# Shaping a nanobody against a DUF3006 protein

The starting design is a 116-residue nanobody (VHH) modelled against a DUF3006 domain-containing protein from a Nitrososphaerota archaeon.

Target, possibly one domain of the full protein: MLVKIQEIIADKVKVVELDIDNYGSVIPLRELELRLPEDDSVIKVLSSCEYAAIFTESDTNESGKTIILANSVSLDELNEEKKRAIDRMNKK

Starting nanobody: EVQLVESGGGLVQAGGSLRLSCAASGSISRILMMGWYRQAPGKQRVVVASINSEGYIFYSNSVKGRFTISRDNAKNTVYLQMNSLKPEDTAVYYCWLPNLLFRTYWGQGTQVTVSS

Residues are numbered sequentially along each chain, without an antibody numbering scheme. All structures and changes in binding here are computational predictions, unconfirmed by measurement.

The binder sits against the target's strands and nearby helices. In CDR1, M33 rests on target A53, I54, L69 and A70, L32 lies against N71, and R30 forms a salt bridge with E77. In CDR2, N52 and S53 hydrogen-bond to the target's A70 backbone and N71, respectively, while Y56 meets S41 and V45. Binder Y37, V47, F58 and W96 together cover target F55 and I68. In CDR3, L100, L101 and F102 reach a surface that includes target L2, I20, V73 and E81.

Each step makes substitutions in the binder and compares the result with the parent, the best design so far.

## Step 1: M33T and S50D

Problem: Is the M33T, S50D variant predicted to bind less well than the parent?

Solution: Yes, less well. CDR1's M33 lies on target A53, I54, L69 and A70, and CDR2's S50 grazes L69. The variant cannot be placed reliably, so its contacts are unknown. A short polar threonine and a charged aspartate may suit this nonpolar patch poorly, but their effects cannot be separated. The parent stays.

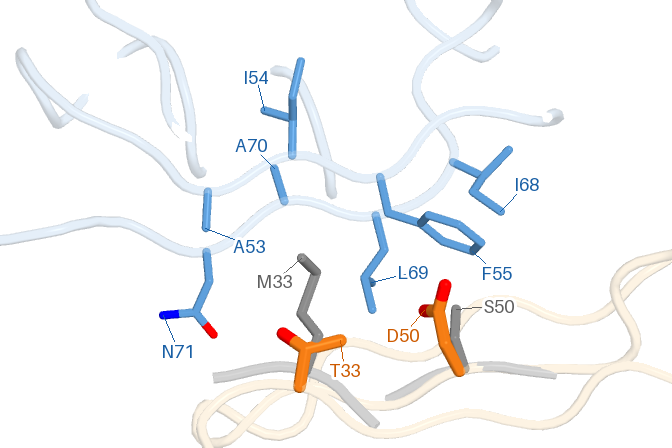
M33T and S50D laid onto the parent's pose near target A53, F55 and L69, with old side chains gray, new ones orange and target residues blue. Throughout, dashed lines are the polar contacts of just the one model drawn; the text counts only contacts that most of the models share.

## Step 2: M33V and N52I

Problem: How do M33V and N52I affect the computed favourability of binding?

Solution: It goes down. Binder N52 packs against target L69 and N71 and hydrogen-bonds to the A70 backbone, a bond that an isoleucine side chain cannot make. Valine also has less reach than methionine. Either could matter, and no dependable pose emerges to decide. The pair is dropped.

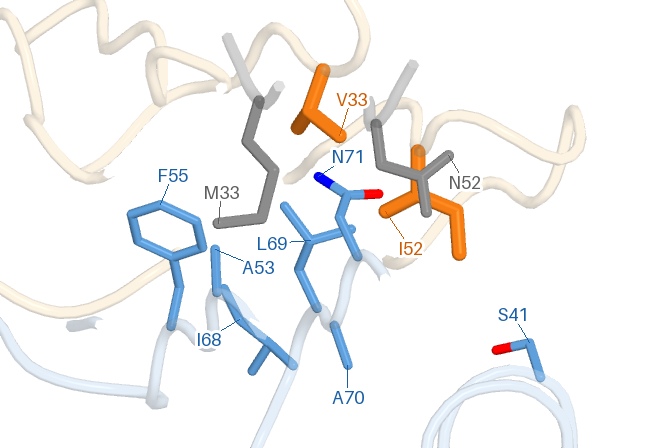
M33V and N52I near target L69, A70 and N71.

## Step 3: I57T

Problem: What does I57T do to predicted affinity?

Solution: It raises it. This CDR2 position only brushes target L69, before and after, while binder L101 loses its contact with target L2. The contacts do not explain the gain. I57T is carried forward.

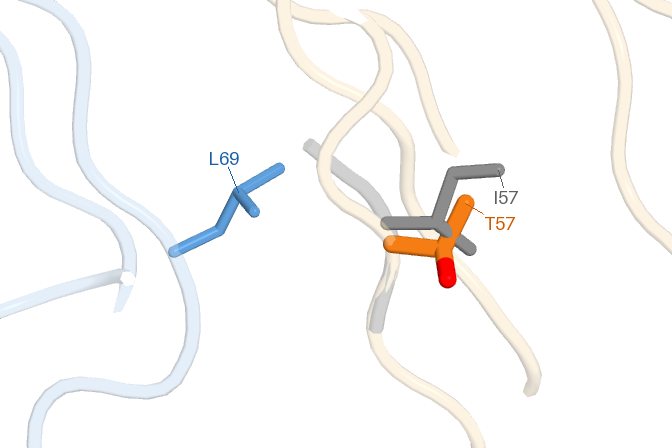
I57T beside target L69.

## Step 4: M33I

Problem: Say we put M33I into the binder. Is a gain, a loss or no real change expected?

Solution: A loss. In this parent, M33 spreads over target A53, I54, F55, L69, A70 and N71. Isoleucine is also hydrophobic, yet its placement is uncertain. In these surroundings, a stiff side chain branched near the backbone may not cover what flexible methionine does. M33 stays.

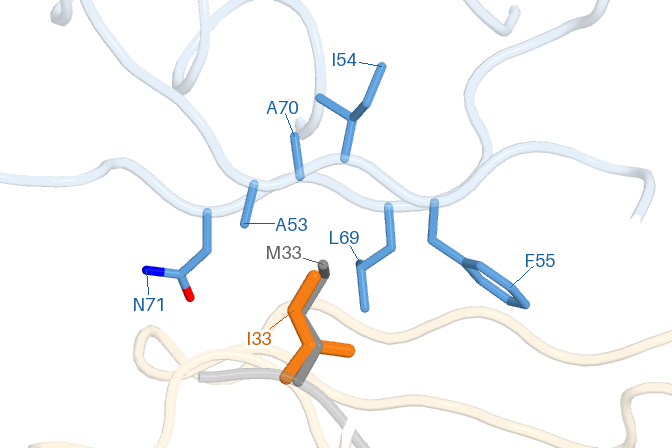
M33I beside target A53, I54, F55 and L69.

## Step 5: L32I

Problem: If we introduce L32I, does predicted binding go down?

Solution: Yes, it drops. CDR1's L32 leans on target N71, and the isoleucine variant finds no convincing fit. The two residues are isomers, which suggests that shape matters here, either against the target or within the loop. L32 stays.

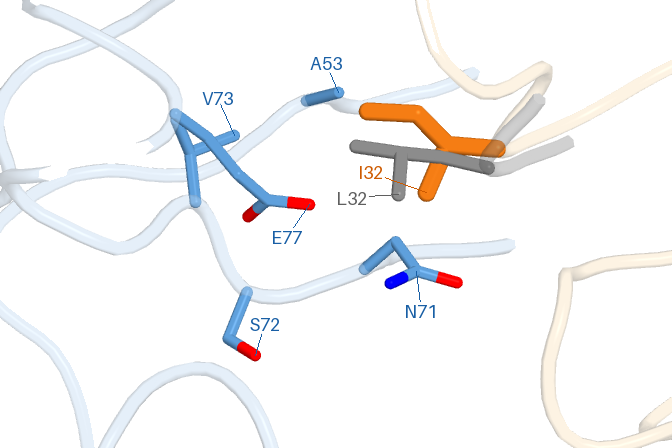
L32I near target N71, S72 and V73.

## Step 6: S27A

Problem: Is the S27A variant predicted to bind less or more tightly than the parent?

Solution: About equally. The backbone of CDR1's S27 hydrogen-bonds to target R84, whereas A27 makes no lasting contact. That bond appears to contribute little. The parent is unchanged.

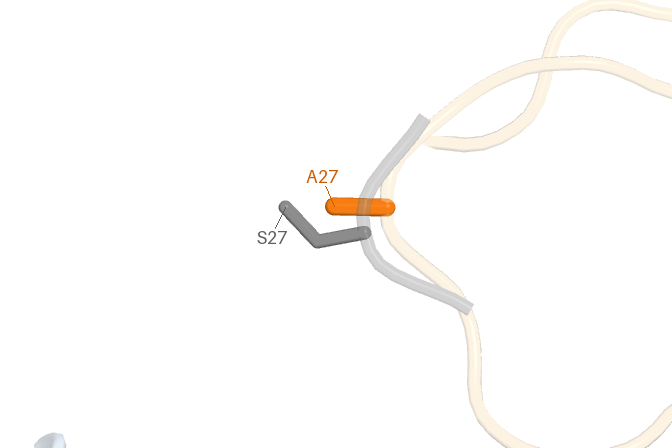
S27A, with no target residue close enough to draw.

## Step 7: F58Y

Problem: Does the model have the F58Y variant binding less well than the parent?

Solution: No, about as well. Both rings at this CDR2 position rest against target I68. Tyrosine preserves the aromatic surface, and its hydroxyl brings no evident benefit. F58 stays.

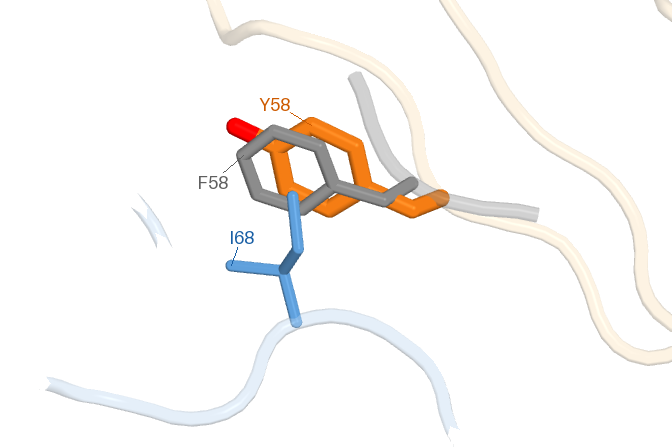
F58Y beside target I68.

## Step 8: F58P

Problem: How does F58P affect the predicted favourability of binding?

Solution: It goes down. Proline removes the aromatic ring that covers target I68, and it restricts the backbone and lacks an amide hydrogen. No reliable pose results. Since tyrosine is tolerated, lost packing or a distorted binder backbone is a plausible cause. F58P is discarded.

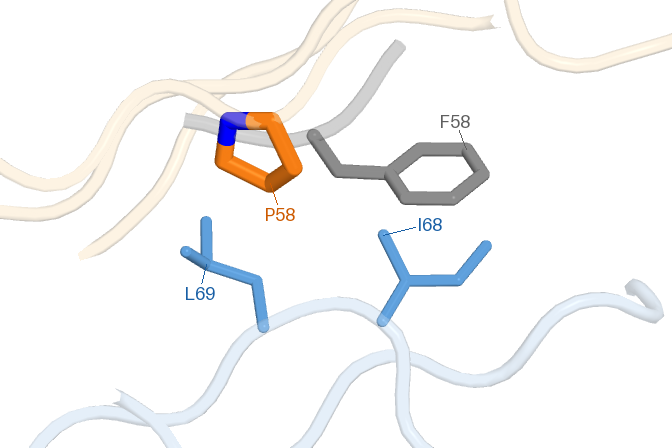
F58P near target I68 and L69.

## Step 9: L100R

Problem: What does L100R do to computed affinity?

Solution: It reduces it. CDR3's L100 sits against target V73 and E81. Arginine might seem a natural partner for the glutamate, but the variant cannot be positioned with confidence. A long, charged side chain probably suits the spot beside V73 poorly. The parent stays.

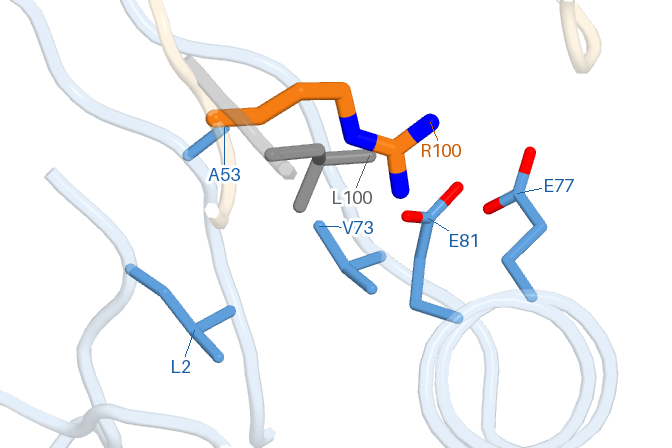
L100R near target V73, E77 and E81.

## Step 10: L32S

Problem: Suppose the binder carries L32S. Is the prediction a gain, a loss or no real change?

Solution: A large loss. Serine removes most of the side chain that meets target N71, and the binding arrangement becomes uncertain. Alongside the milder loss with isoleucine, this suggests that leucine's bulk and shape both count. L32 is retained.

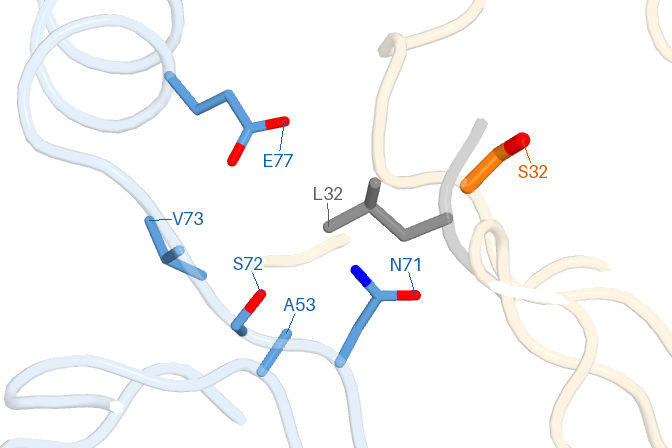
L32S near target N71, S72 and V73.

## Step 11: T57V

Problem: If we introduce T57V, does modelled binding go down?

Solution: No, it holds steady. Binder T57 and V57 both just skim target L69. They are similar in shape, so the hydroxyl seems unnecessary, and the earlier gain over isoleucine may reflect smaller size. T57 stays.

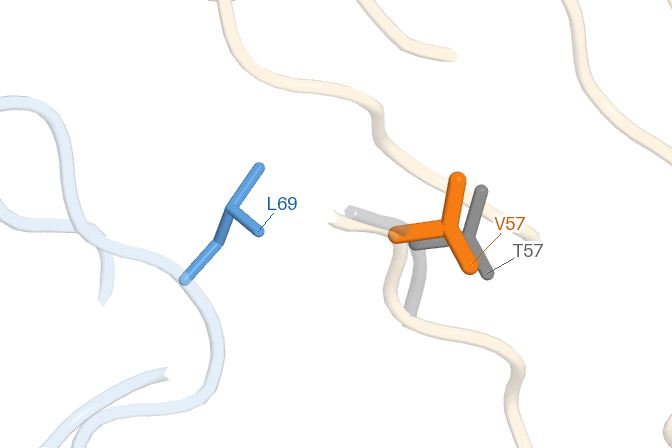
T57V beside target L69.

## Step 12: F58Y and F102L

Problem: Is the F58Y, F102L variant expected to bind less or more tightly than the parent?

Solution: About equally. Binder Y58 keeps the contact with target I68. In CDR3, F102 touches target L2, while L102 has no consistent partner. Since F58Y alone is neutral, the ring at 102 seems to add little in this parent. Neither substitution is kept.

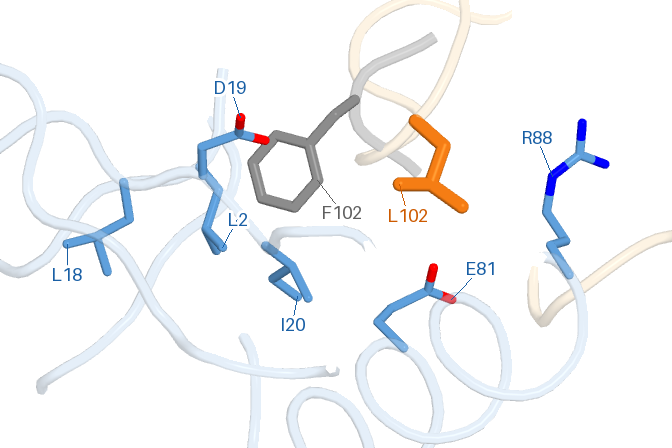
F102L near target L2, I20 and E81.

## Step 13: M33N and E54D

Problem: Is the M33N, E54D variant predicted to bind less well than the parent?

Solution: Yes, far less well, and its pose is unresolved. Asparagine puts a polar amide where binder M33 covers the largely nonpolar patch around target F55 and L69. CDR2's E54 only grazes target V45 and N71. That makes M33N the likelier cause, though this step does not isolate it. Both are dropped.

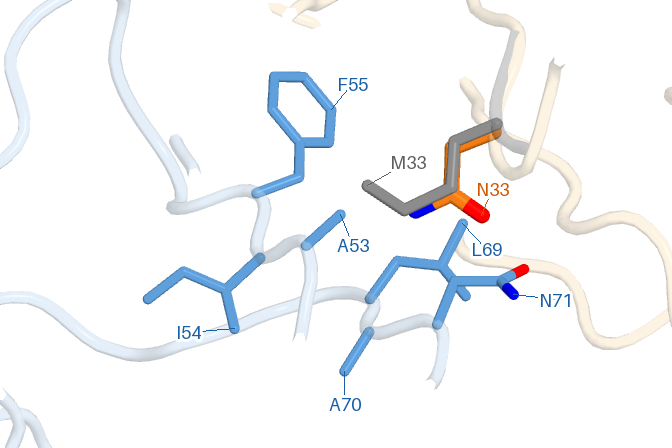
M33N laid onto the parent's pose near target A53, F55 and L69.

## Step 14: S29D and L100K

Problem: How do S29D and L100K affect the computed favourability of binding?

Solution: It falls sharply, with no trustworthy pose. CDR1's S29 lightly touches target E81 and R84, so aspartate would face both charges. Lysine replaces the leucine lying against target V73 and E81, echoing the arginine in step 9. Either new charge could be responsible. The parent stays.

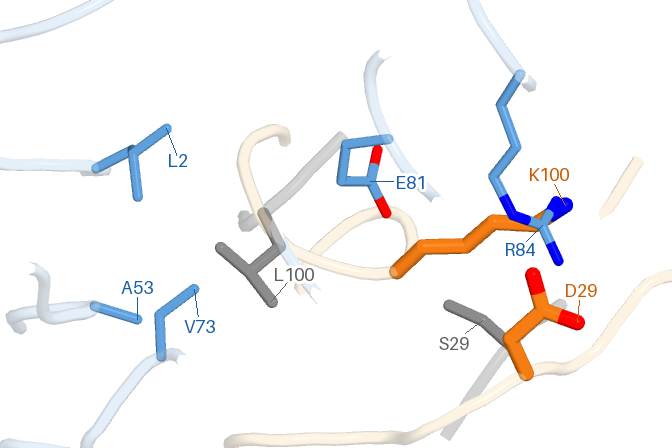
L100K and S29D laid onto the parent's pose near target V73, E81 and R84.

## Step 15: S50I and L100V

Problem: What do S50I and L100V do to predicted affinity?

Solution: They raise it. Binder S50 scarcely reaches target F55 and L69, but I50 packs against both. V100 gives up leucine's packing on target V73 and E81 and only brushes L2 and V73, while binder M33 loses target A70 and N71. Added hydrophobic contact at 50 is a plausible source of the gain, though neither substitution is tested alone. Both are carried forward.

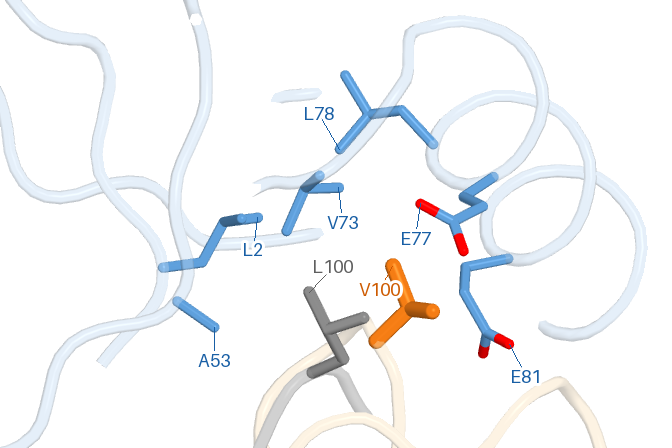
L100V near target L2, V73 and E81.

## Step 16: S53D and F102Q

Problem: Say we build in S53D and F102Q. Is a gain, a loss or no real change expected?

Solution: A large loss. CDR2's S53 hydrogen-bonds to target N71 through both backbone and side chain, and binder F102 rests on target L2. Aspartate may upset those bonds, and glutamine brings a polar group to a nonpolar partner. Without a credible pose, the cause stays open. Neither is kept.

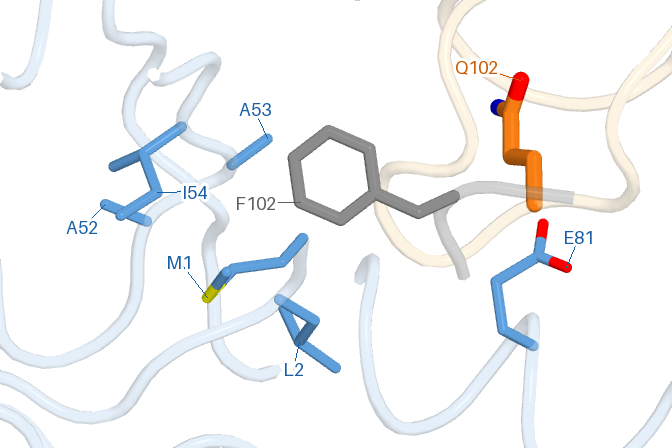
F102Q laid onto the parent's pose near target M1, L2 and A53.

## Step 17: S29Q

Problem: If we introduce S29Q, does predicted binding go down?

Solution: No, it holds steady. In this parent, binder S29 hydrogen-bonds to target R84. The longer glutamine bonds to both E81 and R84 and packs against R84. Binder V100 also settles onto target V73, while M33 loses target I54. The extra polar bonds bring no net gain, perhaps because they replace bonds to water. S29 stays.

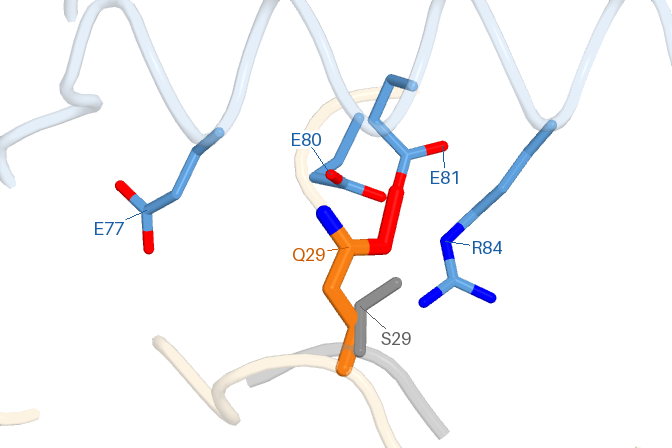
S29Q near target E81 and R84.

## Step 18: M33V and P98Y

Problem: Is the M33V, P98Y variant predicted to bind less or more tightly than the parent?

Solution: Far more tightly. CDR3's P98 has no stable contact, whereas Y98 lies against target A53 and F55. Binder position 33 moves from target A53, I54 and L69 to F55 and L69. Binder I50 trades target F55 for I68, and F102 gains target L78.

The smaller valine may make room for tyrosine, which takes over the contact with target A53. That would fit the losses in steps 2 and 4, where position 33 changes without this ring, but neither substitution is isolated. Both are carried forward.

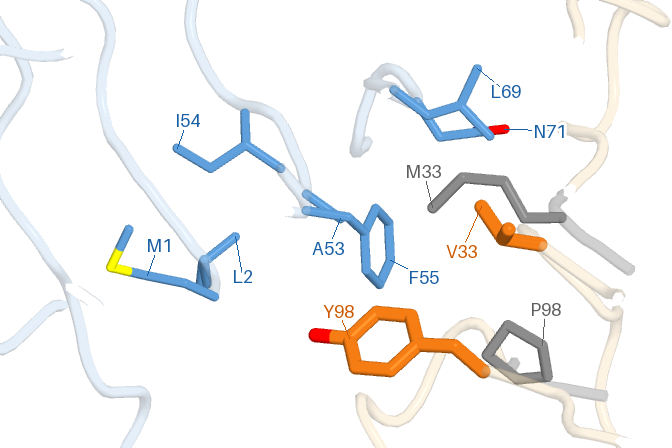
M33V and P98Y near target A53, F55 and L69.

## Step 19: F102L

Problem: Does the model have the F102L variant binding less well than the parent?

Solution: No, it is predicted to bind better. Binder F102 now lies against target L2, V73 and L78, and leucine keeps all these partners. Binder V33 also gains target N71. In step 12, L102 has no steady partner, but the remodelled CDR3 now seems to place it in a hollow that suits the smaller side chain. F102L is kept.

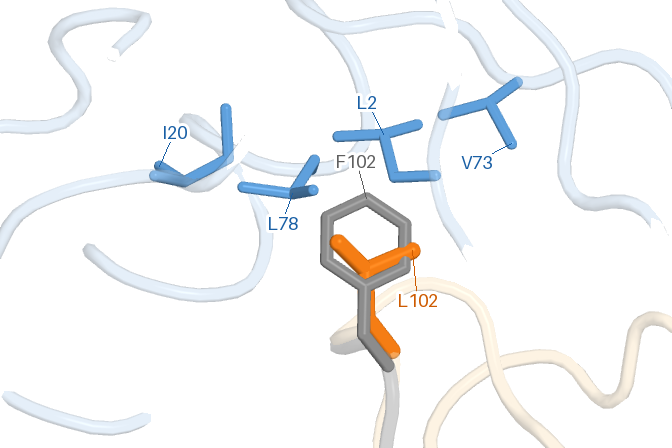
F102L near target L2, V73 and L78.

## What this target wants from a binder

The best design comes from step 19 and carries M33V, S50I, I57T, P98Y, L100V and F102L. Its interface is modelled with confidence, and it is predicted to bind far better than the start.

Final nanobody: EVQLVESGGGLVQAGGSLRLSCAASGSISRILVMGWYRQAPGKQRVVVAIINSEGYTFYSNSVKGRFTISRDNAKNTVYLQMNSLKPEDTAVYYCWLYNVLLRTYWGQGTQVTVSS

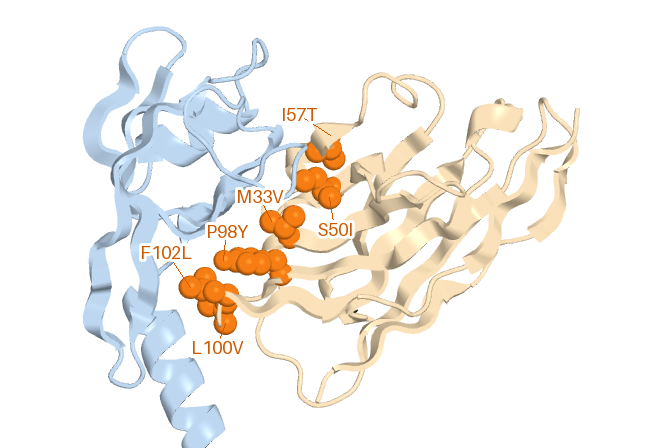
The final complex, with the target pale blue, the binder pale orange and side chains that differ from the start as orange spheres.

The predictions favor hydrophobic cover for the target's strand residues A53, F55, I68 and L69. Binder V33, V47, I50, F58, W96 and Y98 supply it. Position 58 accepts either phenylalanine or tyrosine, and valine at 33 is favored only in the design that also has Y98. With that pair in place, leucine at 102 suits the patch formed by target L2, V73 and L78.

Around this core, the favored design keeps binder L32 against target N71, the hydrogen bonds from binder N52 and S53 to target A70 and N71, and the salt bridge from binder R30 to target E77. Binder V100 and L101 lie along the helix bearing target E81. Position 57 does best with a small threonine or valine, and polar contacts from 27 or 29 to target R84 make little difference.

The predictions argue against isoleucine or serine at binder position 32, proline at 58 and positive charge at 100. Polar residues at 33 and 102, aspartate at 29, 50 or 53, and isoleucine at 52 also appear in weaker predicted binders, though only in paired substitutions. Above all, the predictions favor nonpolar side chains that fit together, so a substitution is worth revisiting once its neighbours change.